# Mutating a minibinder against a SWIM-type domain-containing protein from Haloferacales

Target sequence: MRRKTTLPPDGLTGRARRARVEPMAVRPLRDGRYVVETDGGTYVVDVEARTCTCPDNAIRHARCKHLRRVAIEITTGLVPPPGRRRATCAVCGDETFVPMDASGPQLCHEHEHHAGDLVHDRETGSLLVATRALHTRADETQTEVGRLVSEFESNTEYGDHEPVFEAVYLDSLPADAGLSKLGSLHTYRFPASRLQRVERGFVGTRSLSEYLAHA

Starting binder: MRRRRRKGWPLIYKNLSDEEIEEILRLLERYGIEATVKEPDIEERRRRRRRRRRRVVIIDVGDELPEELL

The predicted pose of the binder on its target:
Amino acid sequence: MRRKTTLPPDGLTGRARRARVEPMAVRPLRDGRYVVETDGGTYVVDVEARTCTCPDNAIRHARCKHLRRVAIEITTGLVPPPGRRRATCAVCGDETFVPMDASGPQLCHEHEHHAGDLVHDRETGSLLVATRALHTRADETQTEVGRLVSEFESNTEYGDHEPVFEAVYLDSLPADAGLSKLGSLHTYRFPASRLQRVERGFVGTRSLSEYLAHA
Amino acid sequence: MRRRRRKGWPLIYKNLSDEEIEEILRLLERYGIEATVKEPDIEERRRRRRRRRRRVVIIDVGDELPEELL
Repeated sequence: MRRKTTLPPDGLTGRARRARVEPMAVRPLRDGRYVVETDGGTYVVDVEARTCTCPDNAIRHARCKHLRRVAIEITTGLVPPPGRRRATCAVCGDETFVPMDASGPQLCHEHEHHAGDLVHDRETGSLLVATRALHTRADETQTEVGRLVSEFESNTEYGDHEPVFEAVYLDSLPADAGLSKLGSLHTYRFPASRLQRVERGFVGTRSLSEYLAHA
Repeated sequence: MRRRRRKGWPLIYKNLSDEEIEEILRLLERYGIEATVKEPDIEERRRRRRRRRRRVVIIDVGDELPEELL
């Protein structure tokens, strides 16, 4: 730990003020604990257990300045919460926090799409449903015609480096669809930033059991 | 984590009746497949119309579908 930081005071006093104004360096551990380095010592904080190895917590059982500081840094986004790690979005370079065991390209909220998400194509305005993340780059991913996703003129505004997602156009769905047509949907491949999720895009969402209980 | 459910491909249907959707869900339930039913809020749907022409239903499944259902 190389740098000790302070945070702005907000008219607070006592432990709450010291948690903000005293220089502390907070470093996450891989097991969901945090090392807090101060001029007066180095302590281990366990956020989920609400414990700290410092005397104020370990002996007096107070919510010490170290516990408070770690909580502040989590809520303000300076360190990842338990179970997450720092990563850089593969599309835009923004900092994000991902699950500790995440694999594949790391993506911020704006660029991570999941199967079943309703999305717009930014180039055409068309509605689609995302079906699969390919985890490959637009300059490495072919379409069915053999061209790379990055080679299409419609994709010149998006990075060649972007992870690719598959999706289906809602307008291309057959008029009569049943289980026997599950494999007939034609998917298209898009750079991550070409797709934008539609907020509040569903009339309702019900689990299978909720649906059948009302039928 | 003892066991992670592998997410299946979303099932996407157009112009199915509520009864047909229910039949699909009962089939998924019989196979123990978790699912979530979603309906996009598209323009044909925003105002109550006398007749729905392009109702789309998305069923997000929690598991890969067995071959019998494909």

Every structure and effect on binding described here was computed, and none was measured in an experiment.

## R4Q/I12A/E29D

Binder I12 lay against target V129, L173 and L185, E29 touched target L208, and R4 had no lasting partner. This design was predicted to be strongly deleterious and could not be placed reliably on the target. Stripping a hydrophobic contact down to alanine was a plausible cause, though the mutations were not separated.

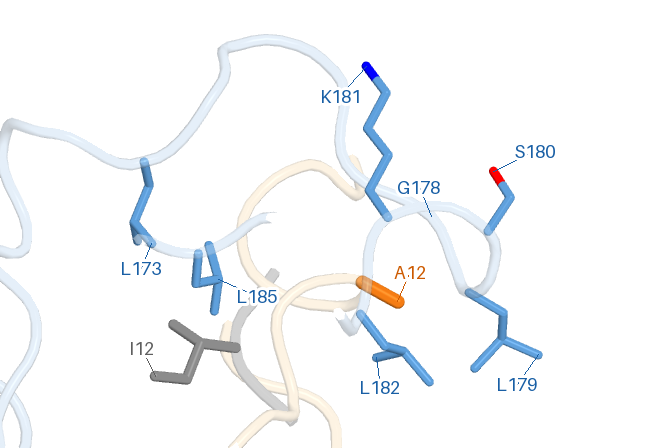
I12A overlaid on the earlier pose near target L173, L182 and L185, with the old side chain gray, the new one orange and the target blue. Only one of the repeated predictions is pictured each time, with dashes for its possible hydrogen bonds; some don't hold up in repeat predictions, and the text doesn't count them.

## L16K/E44L

Binder L16, in a loop, grazed target A177, while E44 made no consistent contact. The pair was predicted to be strongly deleterious, leaving the binding mode uncertain. Such sparse original contacts did not explain the loss.

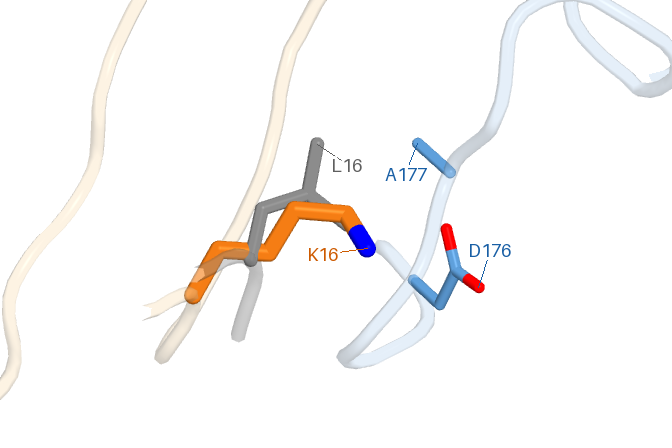
L16K beside target D176 and A177.

## E44L

Here only E44, on the binder's second strand and without a regular target partner, was changed. The prediction was deleterious, again with no dependable placement. Leucine might have disturbed the binder itself, but the contacts offered no explanation.

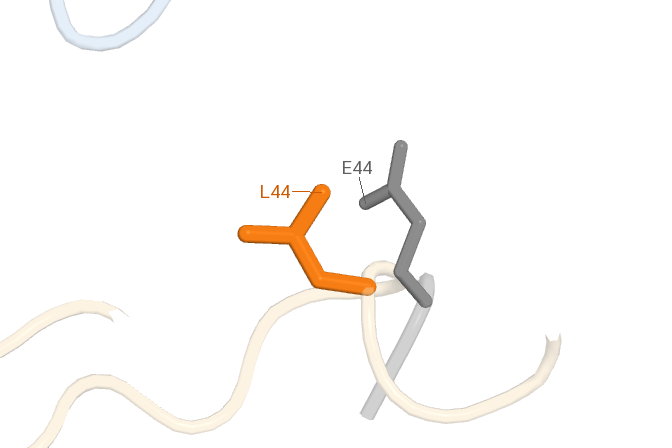
E44L, with no target residue close enough to draw.

## V37I/P40Y

On that same strand, V37 hydrogen-bonded backbone to backbone with target R206 and touched Y211, while P40 rested on target L118 and F202. Together the mutations were predicted to be strongly beneficial, and this design became the running best.

I37 kept its contacts and added target L208. Y40 also kept its neighbors, reached target V198 and hydrogen-bonded to the L118 backbone. Binder K38 gained a salt bridge with target D117. The larger side chains probably filled the hydrophobic surface better, though their shares were unknown.

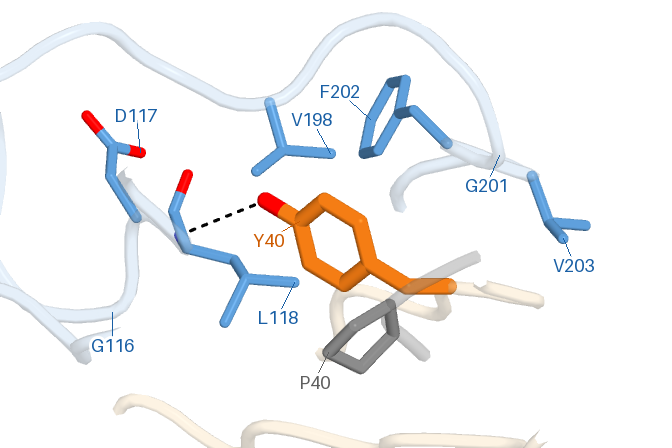
P40Y among target L118, V198 and F202.

## I37Q/L70D

Binder I37 sat against target L208 and Y211, whereas the terminal L70 had no stable contact. A strongly deleterious effect was predicted, with no trustworthy bound arrangement. A polar amide likely suited that hydrophobic patch poorly, although L70D could have contributed.

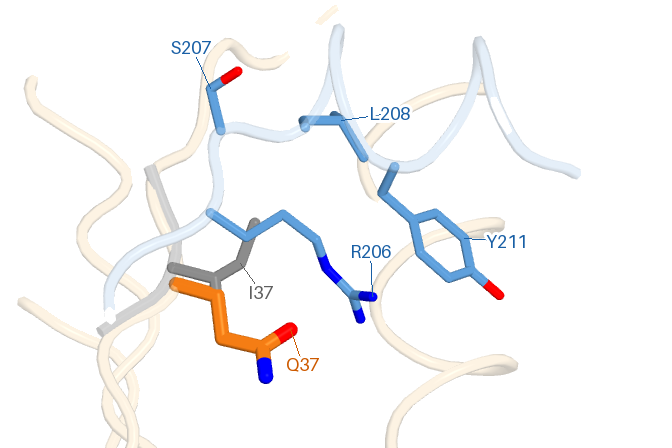
I37Q near target R206, L208 and Y211.

## W9Y/E29R

In the running best, W9 touched target T187 and E29 touched target L212. These mutations were predicted to be neutral and were not kept. Y9 moved onto target T131, L182 and L185, and R29 spanned L208 and L212, apparently rearranging contacts without improving them.

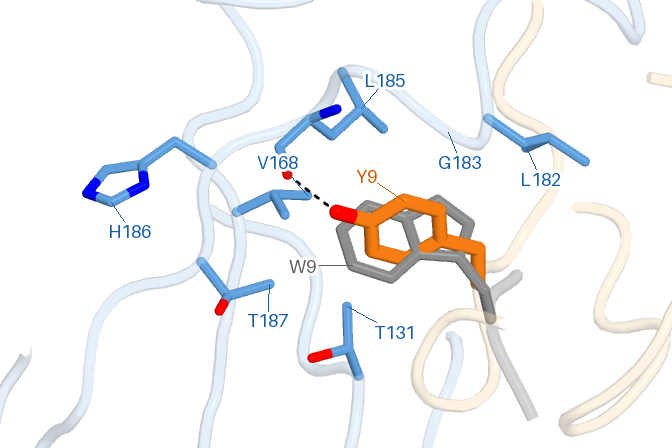
W9Y near target T131, L182, L185 and T187.

## E29K

This mutation reversed the charge of a binder helix residue lying against target L212. It too came out neutral in the prediction and was set aside. K29 met target L208 instead, while binder E22 took up L212. With leucines as partners, the sign of the charge probably mattered little.

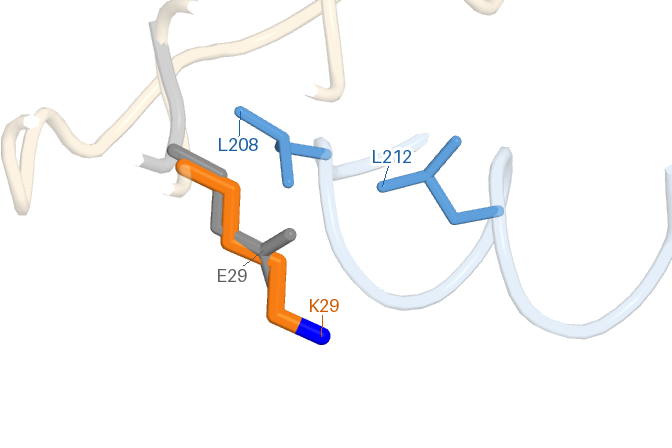
E29K beside target L208 and L212.

## P10L

P10, on the binder's first strand, contacted target G116 and T131. Leucine was predicted to be beneficial and joined the running best. It held both contacts and extended to target L182, while binder W9 picked up S180. The extra hydrophobic reach likely helped, and leucine also restored a backbone NH that proline lacks.

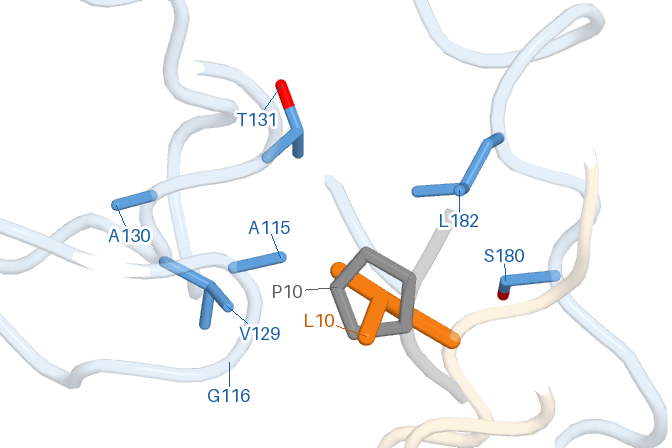
P10L among target G116, T131 and L182.

## R4N/I58L/L70K

I58, on the third strand, lay against target G116 and V129. L70 brushed target L179, and R4 had no persistent partner. The combination was predicted to be strongly deleterious, even though L58 added target L118 and K70 leaned on L179. The contacts did not account for this. Losing isoleucine's strand-favoring beta branch was one possibility.

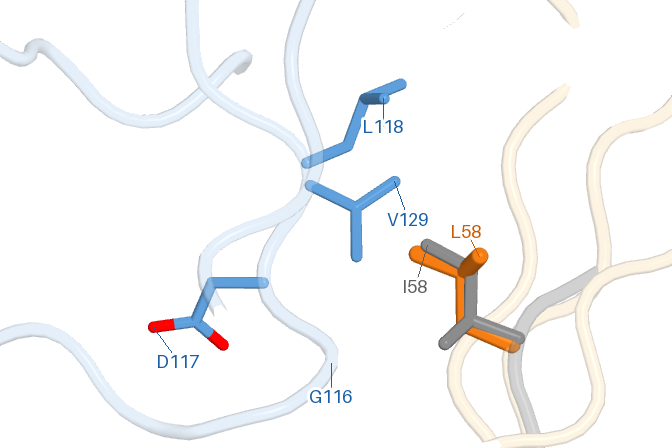
I58L near target G116, L118 and V129.

## K14L/A35F/E39L

Binder K14 hydrogen-bonded to the backbones of target L170 and L173. A35 paired with the target backbone at L208, and E39 did so at V203 and G204 while forming a salt bridge with R206. Replacing all three was predicted to be deleterious.

The binder shifted. L14 kept only nonpolar contacts, F35 lost its backbone bond, and L39 gave up the salt bridge and paired with target F202 instead. Disrupted strand pairing was a likely cost, though no single mutation could be blamed.

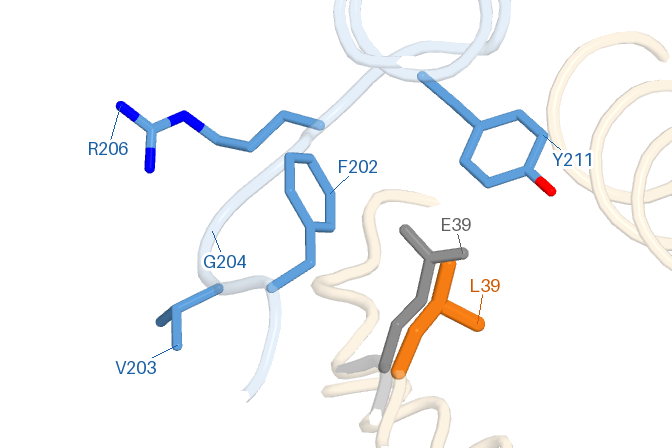
E39L near target F202, V203, G204 and R206.

## Y40Q

Binder Y40 covered target L118, V198 and F202 and hydrogen-bonded to the L118 backbone. This single mutation was predicted to be strongly deleterious. Q40 still touched L118 and F202 but lost V198 and bonded to the target R200 backbone instead. The binder moved, and its E39 lost the salt bridge to target R206. Glutamine apparently could not replace the ring's broad surface and reach.

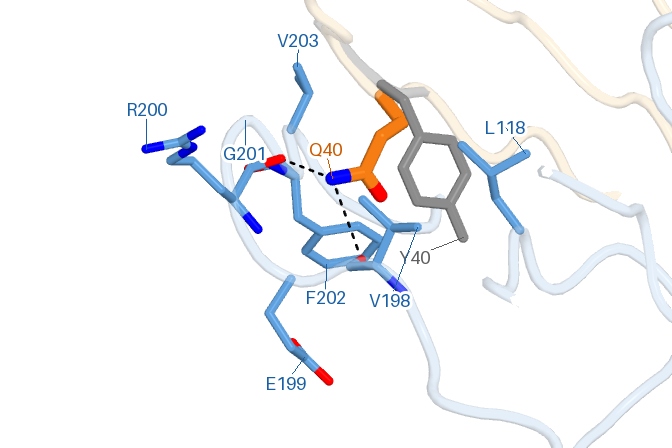
Y40Q among target L118, V198, R200 and F202.

## R4A/K14M/N15H

K14 both bonded to and lay against target L170 and L173, N15 skimmed target A175, and R4 had no regular contact. The predicted effect was neutral, so the running best stood. M14 kept the nonpolar contacts with both leucines, and H15 hydrogen-bonded to the A175 backbone. Either lysine's bonds were dispensable or the other mutations compensated.

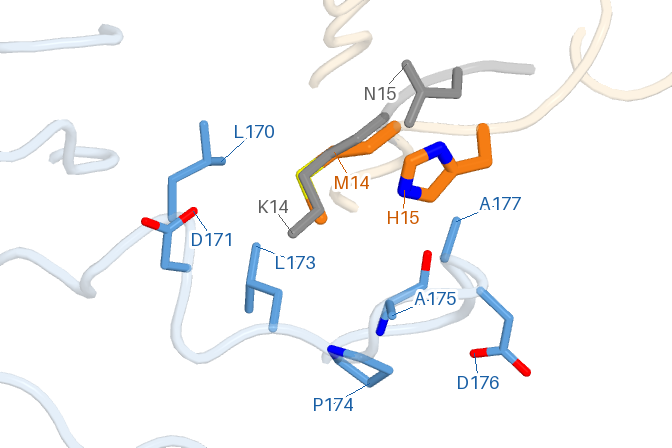
K14M and N15H beside target L170, L173 and A175.

## I58F

Binder I58 still rested on target G116 and V129. Phenylalanine here was predicted to be deleterious. It gained no new partners, while binder K14 lost its packing against target L170 and Y40 lost V198. The ring may have been the wrong shape for this spot, unsettling nearby contacts.

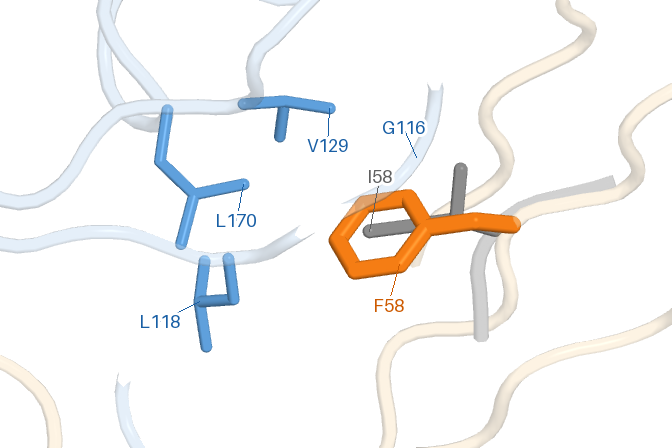
I58F near target G116, L118, V129 and L170.

## K14I/D18R/E29K

K14 contacted target L170, L173 and A175, E29 touched target L212, and D18 had no lasting partner. This design was predicted to be beneficial and became the running best.

I14 lay against both leucines without lysine's hydrogen bonds, R18 lightly met target Y211 and A215, and K29 moved to L208. Binder R52 gained a salt bridge with target D171. Since E29K alone had been neutral earlier, the gain may have come from position 14 or 18, but neither mutation was isolated.

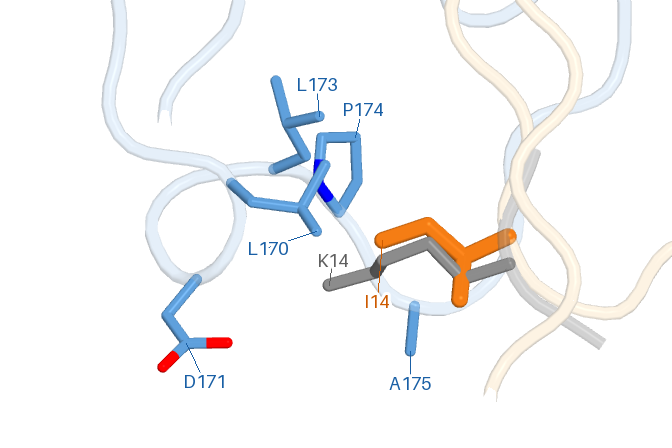
K14I beside target L170 and L173.

## V56T

V56, on the binder's third strand, sat against target L170. The similarly shaped threonine was predicted to be deleterious. It only grazed L170, binder R54 lost that leucine too, and the salt bridge from R52 to target D171 disappeared. A hydroxyl in place of a methyl probably suited this nonpolar contact poorly.

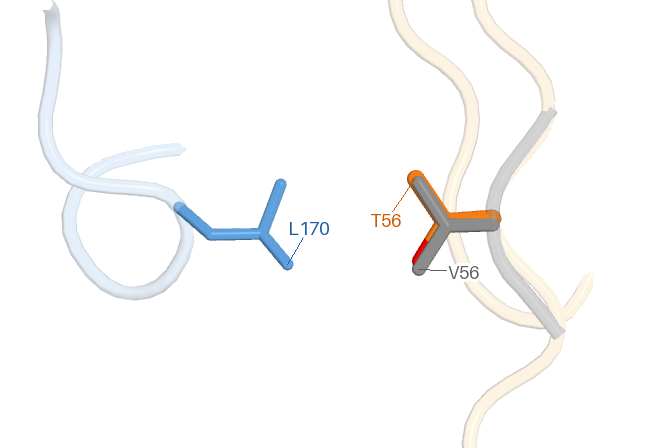
V56T next to target L170.

## Y13I/I37M

Binder Y13 made slight contact with target L179, and I37 lay against target L208 and Y211. The prediction for this pair was deleterious. I13 had no consistent partner, and M37 kept its backbone bond and Y211 but traded L208 for packing against R206. Flexible methionine may have fitted less snugly, though Y13I could also have been responsible.

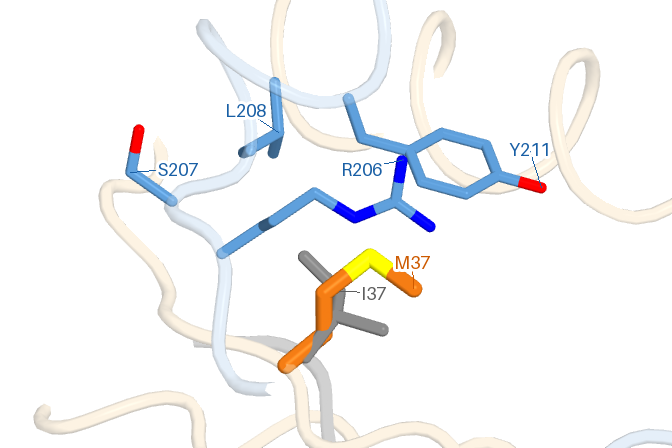
I37M near target R206, L208 and Y211.

## I37V/Y40P

These mutations restored the starting residues where I37 touched target L208 and Y211 and Y40 covered L118, V198 and F202. The reversion was predicted to be strongly deleterious, and no reliable complex emerged. The later gains apparently still depended on one or both of the larger side chains.

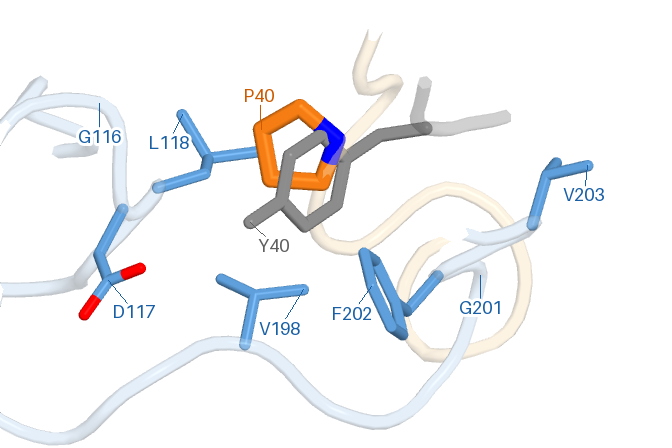
Y40P overlaid on the earlier pose near target L118, V198 and F202.

## R2A/R5Y/Y13D

Binder R2 and Y13 lightly touched target L185 and L179, respectively, and R5 had no steady partner. The three mutations were predicted to be deleterious. None of the new residues held a contact, and binder R52 lost its salt bridge to target D171. Aspartate, a poor strand former, might have hurt at position 13, but the contacts left the cause unclear.

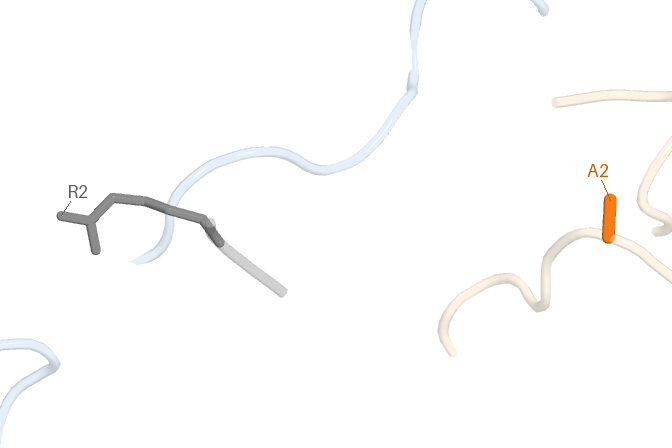
R2A, with the old binder overlaid on the new pose and no target residue close enough to draw.

## What the predictions favor for this target

The best design carried P10L/K14I/D18R/E29K/V37I/P40Y. It was predicted to bind far better than the start, with a confidently modelled interface.

Final binder: MRRRRRKGWLLIYINLSREEIEEILRLLKRYGIEATIKEYDIEERRRRRRRRRRRVVIIDVGDELPEELL

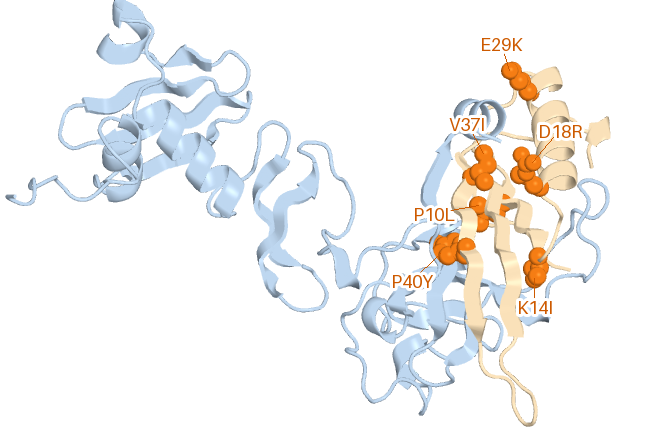
The final complex, with the target pale blue, the binder pale orange and the mutated side chains as orange spheres.

The predictions favored a binder strand, with its adjoining loop, whose positions 35, 37, 39 and 41 paired with the target backbone between G201 and L208. Along it, they preferred tyrosine at 40 over target L118, V198 and F202, and isoleucine at 37 against L208 and Y211. Binder helix residues I21 and L25 also covered Y211.

On the other strands, the favored side chains were aliphatic: L10 by target G116 and T131, I12 and I14 around L173, V56 against L170, and I58 against V129. Salt bridges accompanied this packing, from binder K38 to target D117, E39 to R206, and R52 and R54 to D171. Position 29 tolerated either charge.

Single mutations argued against glutamine at 40, threonine at 56, phenylalanine at 58 and leucine at 44, despite that last position's lack of steady contact. Less directly, combined mutations warned against shrinking I12, making position 37 polar or disturbing the strand pairing.